Sequence changes in a nanobody against a SAV-6107-like HEPN domain protein

The target is a SAV-6107-like HEPN domain-containing protein from Gemmatimonadota.

Target sequence: MPSKSAPRPPAPSDHPVRDAADALCRAAQESSHQHDRLARVLKHGLDDLELEGVAEVVDLCDGILVKATARYEMVAADGRARDEAWWRAANALWMAAREYCRRHAQSDAVATRLKKHGTKELSEISVEYELELSARMALRQALAGYLAIRPEAA

Starting nanobody, numbered sequentially along the chain: QVQLQESGGGLVQAGGSLRLSCAASGNIYSNSIMGWYRQAPGKEREFVASITYDGNTNYADSVKGRFTISRDNAKNTVYLQMNSLKPEDTAVYYCAVLRILRGGSLAFLLYWGQGTQVTVSS

Computed backbone of the complex, before any changes:
């Protein structure tokens, strides 16, 4: 005789937030992987077609990361106050991704202005680059923290 | 790697002219800014001029009206035409290339040449 005790269905608010956090995790992983690839290509001085191709993929991956970050924010409204280790890791990942996306947008705006108008001080752009790099490193740390709690999201 | 090769420096009398050239090795620079900096003995390196791929220019106030920057995108070469030279223009002149990678990826690749000496005698 089958059991009448069915598993408790997951809370509706938890499933969409978990799915959004896992999607954010995957977007952050791919962004990190493609930024590592870009760094290797830059170090080895390969031809311009390879460099441009890798940069295009990085741009696409960061665009997906922007969308996943916004989706988590929208889905997880008010749910972020929970005290479970998973929720803390998901929110830490989201906070790091949000800061990276903010720095990325700032850097993109600087790049756009420089391409059109130039600059009198080429060295001044290094501040924006250093800030974005720092945000990407923080994102890697938050990603590692999320995967330590939820390795199946990989 | 991008390599930059400057040429055209030398000794010239005050009031004279020189034309500096800087050729970048073999790459497409549609998203690059090219420019010139200079460094006199005991002083910090200072901006002289820059030019975008589309031809927008910037100049240091001290050289406006006397120096003209231009580029030949087909040859990946930037030029600095220096007229009405003064002894205070004496410096090592460095070519610089800032390459900005496509899209929302922030990668600023700043390359420097070895420098070429310009000496303006009084």
């Amino acid at each position: 005789m089958p059991s009448k005790s069915a598993p408790r269905p997951p809370a509706p608010s938890d499933h969409p937030v978990r799915d959004a956090a896992d999607a954010l995790c995957r977007a952050a992983q791919e962004s990190s992987h493609q930024h590592d690839r870009l760094a290797r290509v830059l170090k080895h001085g390969l031809d311009d077609l390879e460099l441009e191709g890798v940069a295009e993929v990085v741009d696409l991956c960061d665009g997906i990361l922007v969308k996943a970050t916004a989706r988590y924010e929208m889905v997880a409204a008010d749910g972020r106050a929970r005290d479970e280790a998973w929720w803390r890791a998901a929110n830490a990942l989201w906070m790091a991704a949000r800061e990276y996306c903010r720095r990325h947008a700032q850097s993109d705006a600087v790049a756009t202005r420089l391409k059109k108008h130039g600059t009198k001080e080429l060295s001044e752009i290094s501040v924006e680059y250093e800030l974005e790099l720092s945000a990407r490193m923080a994102l890697r740390q938050a990603l590692a923290g999320y995967l330590a709690i939820r390795p199946e999201a990989a | 790697q991008v390599q930059l090769q400057e040429s055209g420096g030398g000794l010239v009398q005050a009031g004279g002219s020189l034309r500096l050239s800087c050729a970048a090795s073999g790459n497409i620079y549609s998203n690059s800014i090219m420019g010139w900096y200079r460094q006199a003995p005991g002083k910090e390196r200072e901006f002289v001029a820059s030019i975008t791929y589309d031809g927008n220019t910037n100049y240091a106030d001290s050289v406006k009206g006397r120096f003209t920057i231009s580029r030949d995108n087909a040859k990946n070469t930037v030029y600095l035409q220096m007229n009405s030279l003064k002894p205070e223009d004496t410096a090592v002149y460095y070519c610089a290339v800032l390459r900005i990678l496509r899209g929302g990826s922030l990668a600023f690749l700043l390359y420097w040449g070895q420098g070429t000496q310009v000496t303006v005698s009084s």

All structures and effects of changes described here are inferred from computed predictions, not measured.

Mutant 1. What does leucine do in place of the nanobody's Ser105, a CDR3 residue with no consistent target contact? Result: The mutant is predicted to bind better and becomes the working design. Leu105 packs against target Val110, Ala111 and Glu128, and its backbone hydrogen-bonds to target Ser107. The larger, nonpolar side chain probably fills space between helices that serine leaves empty.

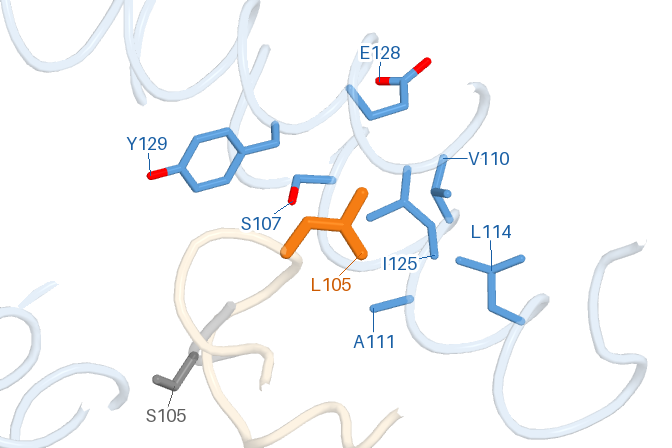
Leucine (orange) in place of Ser105 (gray, overlaid from the previous binder), with target residues including Val110, Ala111 and Glu128 in blue. Dashes in these pictures mark polar contacts in a single prediction; a bond that most other predictions lack is treated as absent in the text.

Mutant 2. Asn27 in CDR1 rests on target Asp48, and Leu105 on target Val110, Ala111 and Glu128. What follows from tyrosine in place of Asn27 and aspartate in place of Leu105? Result: The pair is predicted to impair binding and is dropped. Tyr27 keeps its contact, while Asp105 hydrogen-bonds to target His35 but lies near target Asp62 and Glu132. Lost packing and repulsion between acids are likely costs.

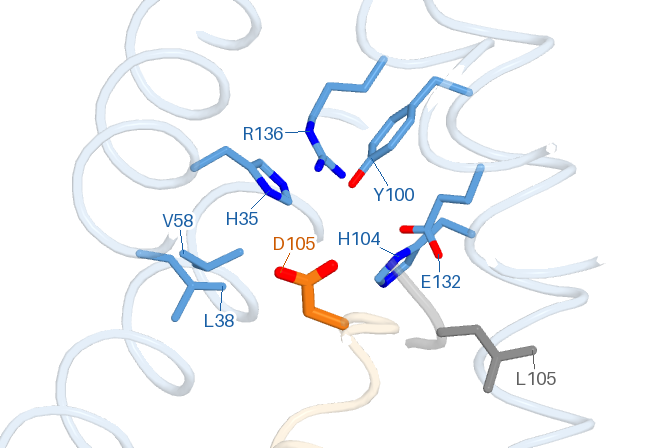
Aspartate in place of Leu105, with target His35, His104 and Glu132.

Mutant 3. Arg102 forms salt bridges with target Glu56 and Asp59, while Gly104 only grazes the target. How does serine fare in place of both? Result: This is predicted to be beneficial, and both serines join the working design. Ser102 hydrogen-bonds to target Asp59, Ser104 to target Glu132, and the intervening Gly103 backbone to target Asp59 and Asp108. Together these bonds may outweigh the lost salt bridges.

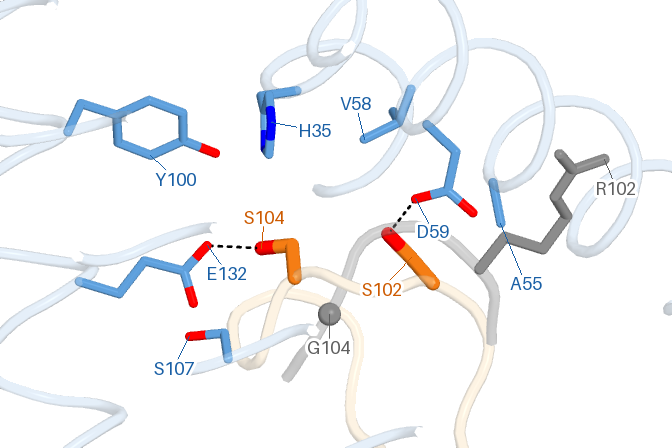
Serines in place of Arg102 and Gly104, with target Asp59, Ser107 and Glu132.

Mutant 4. Ser102 and the Gly103 backbone both bond to target Asp59. What about glycine in place of Ser102 and lysine in place of Gly103? Result: The changes are predicted to improve binding and are kept. Gly102 makes little contact, but Lys103 retains the backbone bonds and adds packing on target Asp59, His104 and Asp108. A long, positive side chain plausibly suits this acidic patch, though glycine's flexibility may also help.

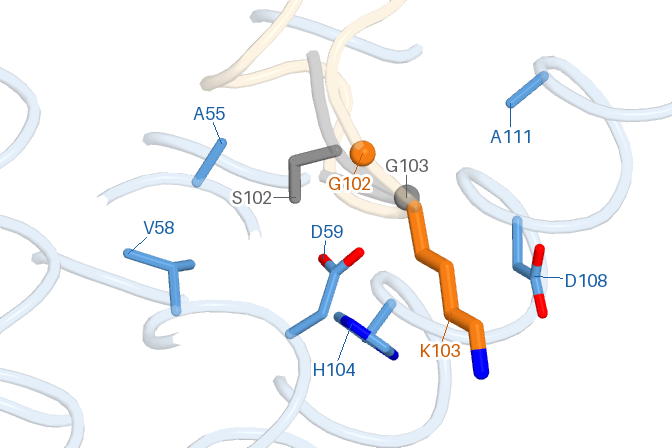
Glycine in place of Ser102 and lysine in place of Gly103, with target Asp59, His104 and Asp108.

Mutant 5. Ser104 bonds to target Glu132, and Leu105 now lies against target Ser107, Glu128 and Tyr129. What happens with leucine in place of Ser104 and asparagine in place of Leu105? Result: The mutant is predicted to bind far worse, so the working design stands. Leu104 meets target Asp59, while Asn105 bonds to target Asp108, Thr112 and Lys115. These new hydrogen bonds apparently cannot replace the former contacts around target Glu132.

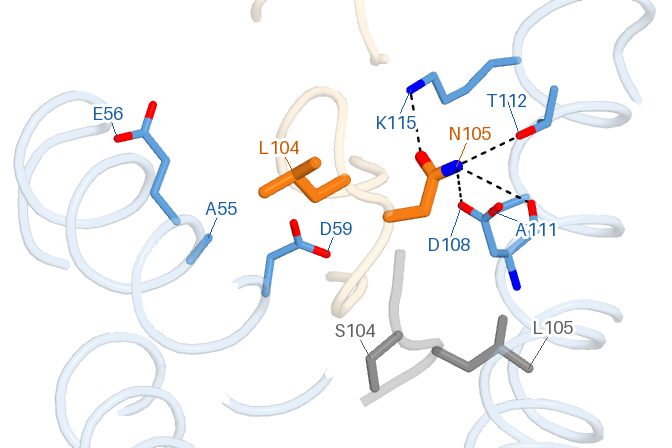
Leucine in place of Ser104 and asparagine in place of Leu105, with target Asp59, Asp108, Thr112 and Lys115.

Mutant 6. Ser104 and the Leu105 backbone both bond to target Glu132. How do glycine in place of Ser104 and threonine in place of Leu105 compare? Result: They are predicted to be deleterious and are discarded. Thr105 keeps the backbone bond and touches target Tyr129, but no longer packs on target Ser107 or Glu128. Threonine's shorter reach and the missing hydroxyl at position 104 could both matter.

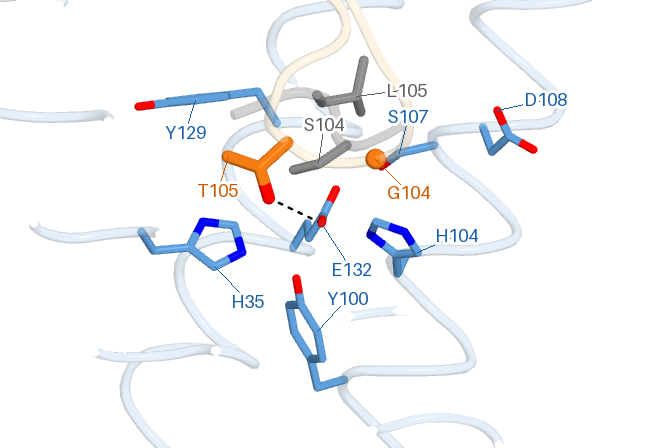
Glycine in place of Ser104 and threonine in place of Leu105, with target Ser107, Tyr129 and Glu132.

Mutant 7. In CDR2, Ser50 hydrogen-bonds to the backbone of target Thr119. What does tyrosine do in its place? Result: It is predicted to impair binding, and serine stays. Tyr50 lies along target residues 117 to 119 and bonds to the backbone of target His117, while the nanobody's Asn58 loses its own bond there. The ring seems to disturb an existing fit against this target loop.

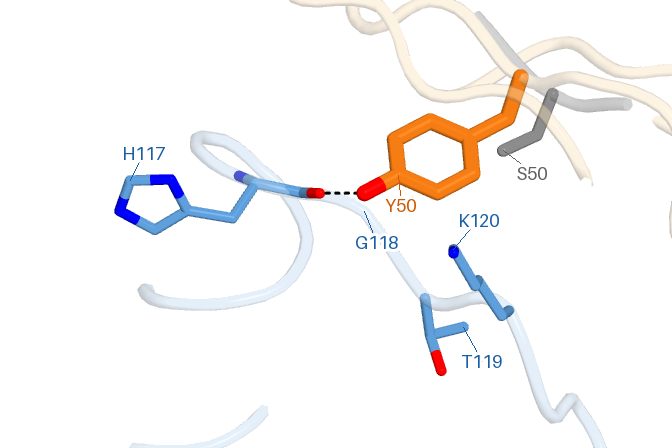
Tyrosine in place of Ser50, with target His117, Gly118 and Thr119.

Mutant 8. Ile33 touches target Leu114, and Ile100 touches target Ala111, Leu114 and Lys115. What comes of phenylalanine in place of Ile33 and arginine in place of Ile100? Result: This mutant is predicted to bind worse and is set aside. Phe33 meets target Thr119, and Arg100 forms a salt bridge with target Asp108. Neither packs on target Leu114, suggesting that the new charge pair does not repay the lost nonpolar contact.

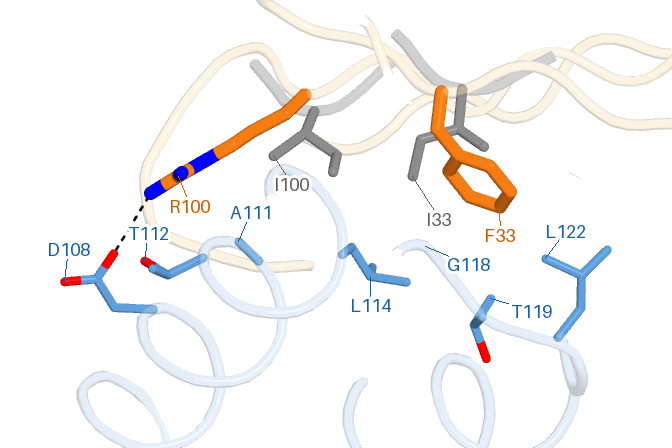
Phenylalanine in place of Ile33 and arginine in place of Ile100, with target Asp108, Leu114 and Thr119.

Mutant 9. Lys103 contacts target Asp59, His104 and Asp108, and Leu105 contacts target Ser107, Glu128 and Tyr129. What if glycine returns in place of Lys103 and serine in place of Leu105? Result: The reversal is predicted to be strongly deleterious and is not kept. Both small residues merely brush the target, and the nanobody's Ser104 loses its bond to target Glu132. CDR3 probably needs more bulk here to stay seated.

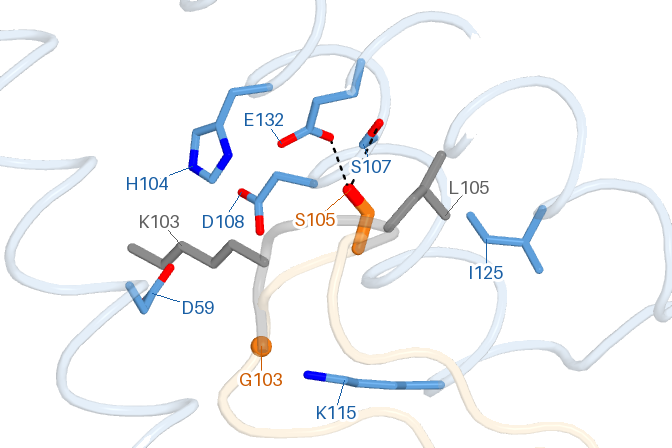
Glycine in place of Lys103 and serine in place of Leu105, with target Asp59, Asp108 and Glu132.

Mutant 10. Asn31 leans on target Lys115, while Leu105 packs between helices and bonds through its backbone to target Glu132. How do tyrosine in place of Asn31 and phenylalanine in place of Leu105 fare? Result: They are predicted to impair binding greatly and are dropped. Tyr31 keeps its contact, and Phe105 packs on target Ser107, Val110, Ile125 and Glu128 without the backbone bond. The ring may fit poorly, but the contacts hardly explain so large an effect.

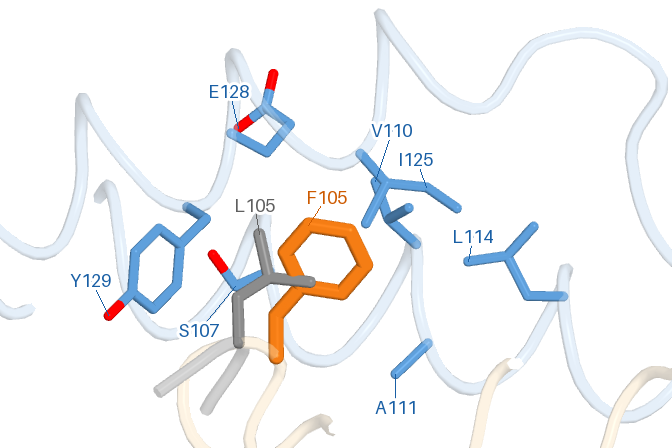
Phenylalanine in place of Leu105, with target Ser107, Val110, Ile125 and Glu128.

Mutant 11. Lys103 occupies the target's Asp59 and Asp108 patch, and Leu105 sits by target Tyr129. What about histidine in place of Lys103 and lysine in place of Leu105? Result: The mutant is predicted to bind much worse and is discarded. The nanobody shifts, with Lys105 taking over the acidic patch and His103 bonding to target Glu56 and Lys115. Moving the positive charge may pull the loop out of register.

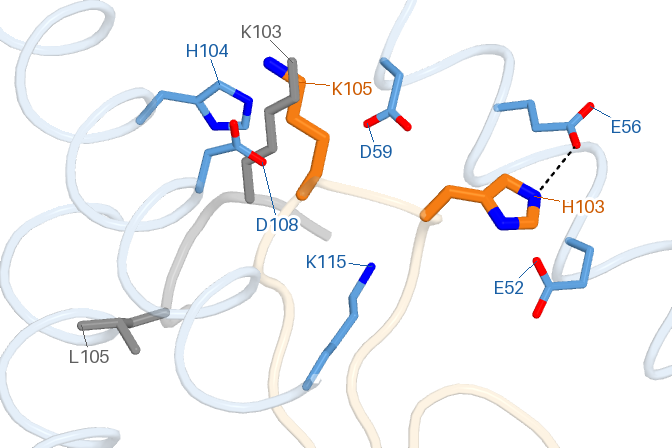
Histidine in place of Lys103 and lysine in place of Leu105, with target Glu56, Asp59 and Asp108.

Mutant 12. Thr52 touches target His117, and Ile100 spans target Ala111, Leu114 and Lys115. What follows from asparagine in place of Thr52 and glutamate in place of Ile100? Result: The pair is predicted to be highly deleterious, leaving the working design unchanged. Asn52 bonds to the backbone of target Lys115, the only residue Glu100 still packs against. A carboxylate probably suits this largely nonpolar spot poorly, although Asn52 may share the blame.

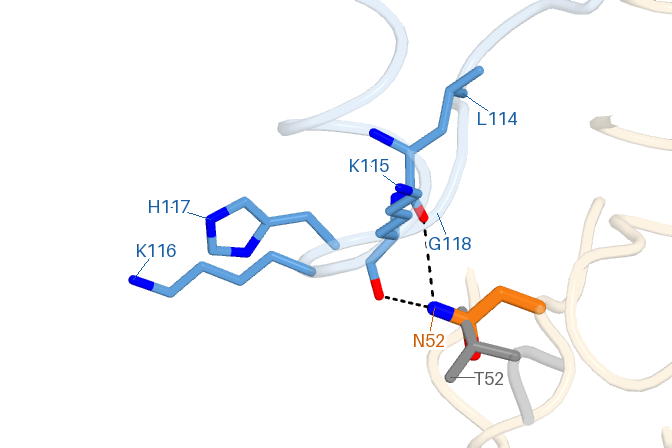
Asparagine in place of Thr52, with target Lys115, His117 and Gly118.

Mutant 13. Ile33 rests on target Leu114, and Ala107 scarcely reaches target Leu38. What do phenylalanine in place of Ile33 and serine in place of Ala107 do? Result: They are predicted to be roughly neutral and are not adopted. Phe33 lies against target Gly118 and Thr119, and the new serine makes little contact. Since Phe33 appears tolerable here, Arg100 is the likelier cause of the loss in mutant 8.

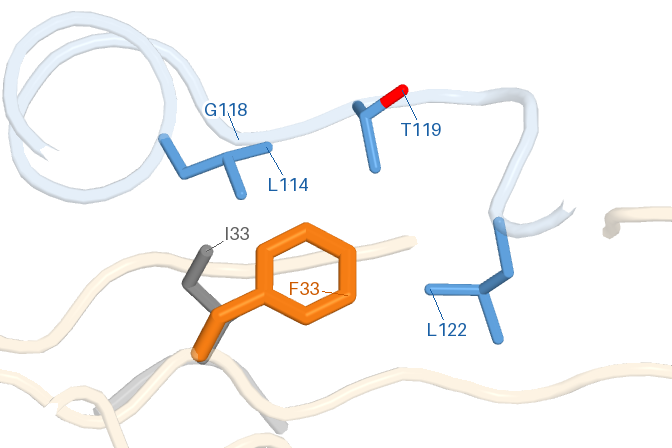
Phenylalanine in place of Ile33, with target Leu114, Gly118 and Thr119.

Mutant 14. Tyr29 packs against target Glu52, and Leu109 against target Leu42. What happens with glycine in place of Tyr29 and isoleucine in place of Leu109? Result: The mutant is predicted to bind better and becomes the working design. Gly29 has no consistent contact, Ile109 stays on target Leu42, and the nanobody's Asn27 gains a hydrogen bond to target Glu52. Removing the ring may make room for that bond, but the two changes' effects cannot be separated.

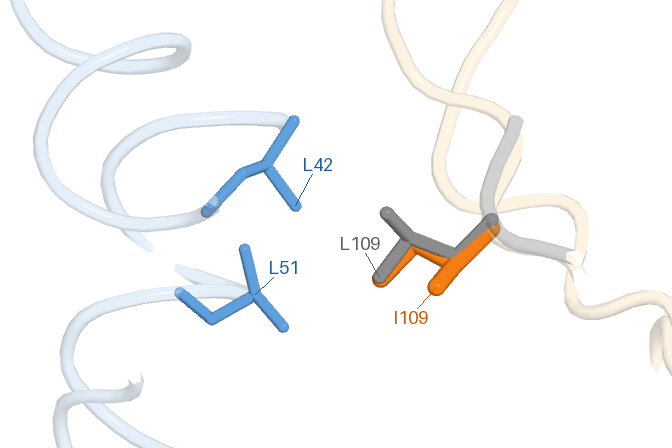
Isoleucine in place of Leu109, with target Leu42 and Leu51.

Mutant 15. Ala107 grazes target Leu38, and Ile109 touches target Leu42. How do isoleucine in place of Ala107 and lysine in place of Ile109 compare? Result: The mutant is predicted to bind about equally well, and neither change is kept. Ile107 packs on target Leu38 and Val58, while Lys109 still meets target Leu42. Added packing may offset a charge beside a nonpolar residue, or both changes may matter little.

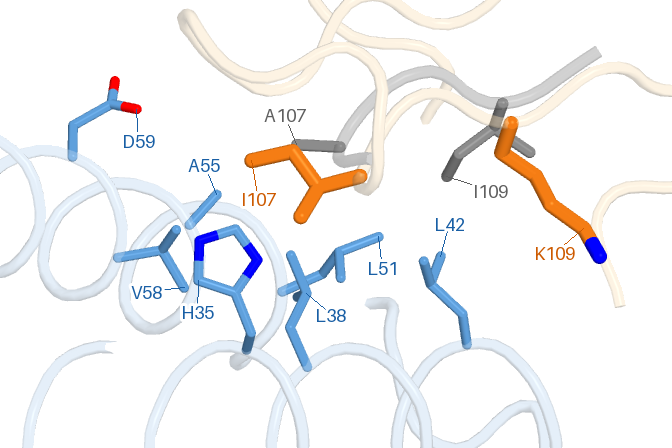
Isoleucine in place of Ala107 and lysine in place of Ile109, with target Leu38, Leu42 and Val58.

Mutant 16. Leu105 lies against target Ser107, Glu128 and Tyr129, while Leu110 only brushes target Leu122. What comes of arginine in place of Leu105 and valine in place of Leu110? Result: The changes are predicted to impair binding severely and are dropped. Val110 remains marginal. Arg105 forms salt bridges with target Asp59 and Asp62, while the nanobody's Lys103 loses packing on target Asp59 and Asp108. As in mutant 11, the acidic patch seems to draw a positive residue 105 away from leucine's site.

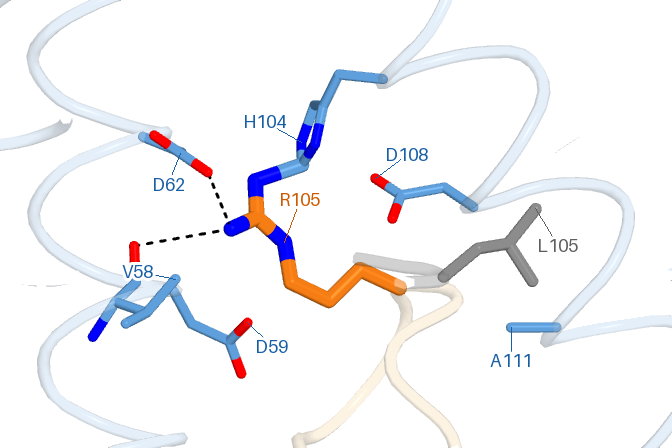
Arginine in place of Leu105, with target Asp59, Asp62, His104 and Asp108.

The best design overall is mutant 14, which is predicted to bind far better than the starting nanobody. It differs from the start by Gly29, Gly102, Lys103, Ser104, Leu105 and Ile109.

Final sequence: QVQLQESGGGLVQAGGSLRLSCAASGNIGSNSIMGWYRQAPGKEREFVASITYDGNTNYADSVKGRFTISRDNAKNTVYLQMNSLKPEDTAVYYCAVLRILGKSLLAFILYWGQGTQVTVSS

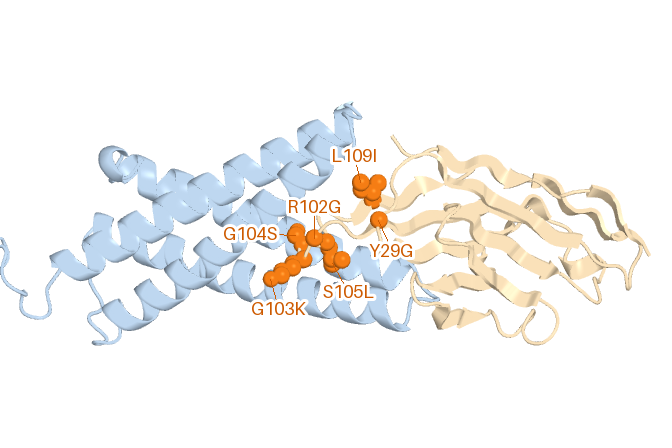
The final complex, with the target pale blue, the nanobody pale orange and side chains that differ from the start as orange spheres.

Against this target, the predictions favor a CDR3 that fits closely along the helices. Leucine at binder position 105 has the clearest support: it helps on its own, and every mutant replacing it is predicted to bind worse, though each also carries a second change. Beside it, the favored combination is a flexible Gly102, Lys103 on the target's acidic Asp59 and Asp108 patch, and Ser104 bonding to target Glu132.

Elsewhere, the predictions favor nonpolar isoleucine at binder position 100, a small hydrogen-bonding serine at 50 against target Thr119, and Gly29 together with Ile109. Binder positions 33, 107 and 109 appear more tolerant. The nanobody's Arg99, paired with target Asp48 and Glu52, and its Leu106, packed around target Tyr129 and Leu133, also carry the modelled interface but are untested. The predictions argue against charged, small polar or aromatic residues at binder position 105, either charge at 100 and a bulky ring at 50, even when these bring new hydrogen bonds or salt bridges.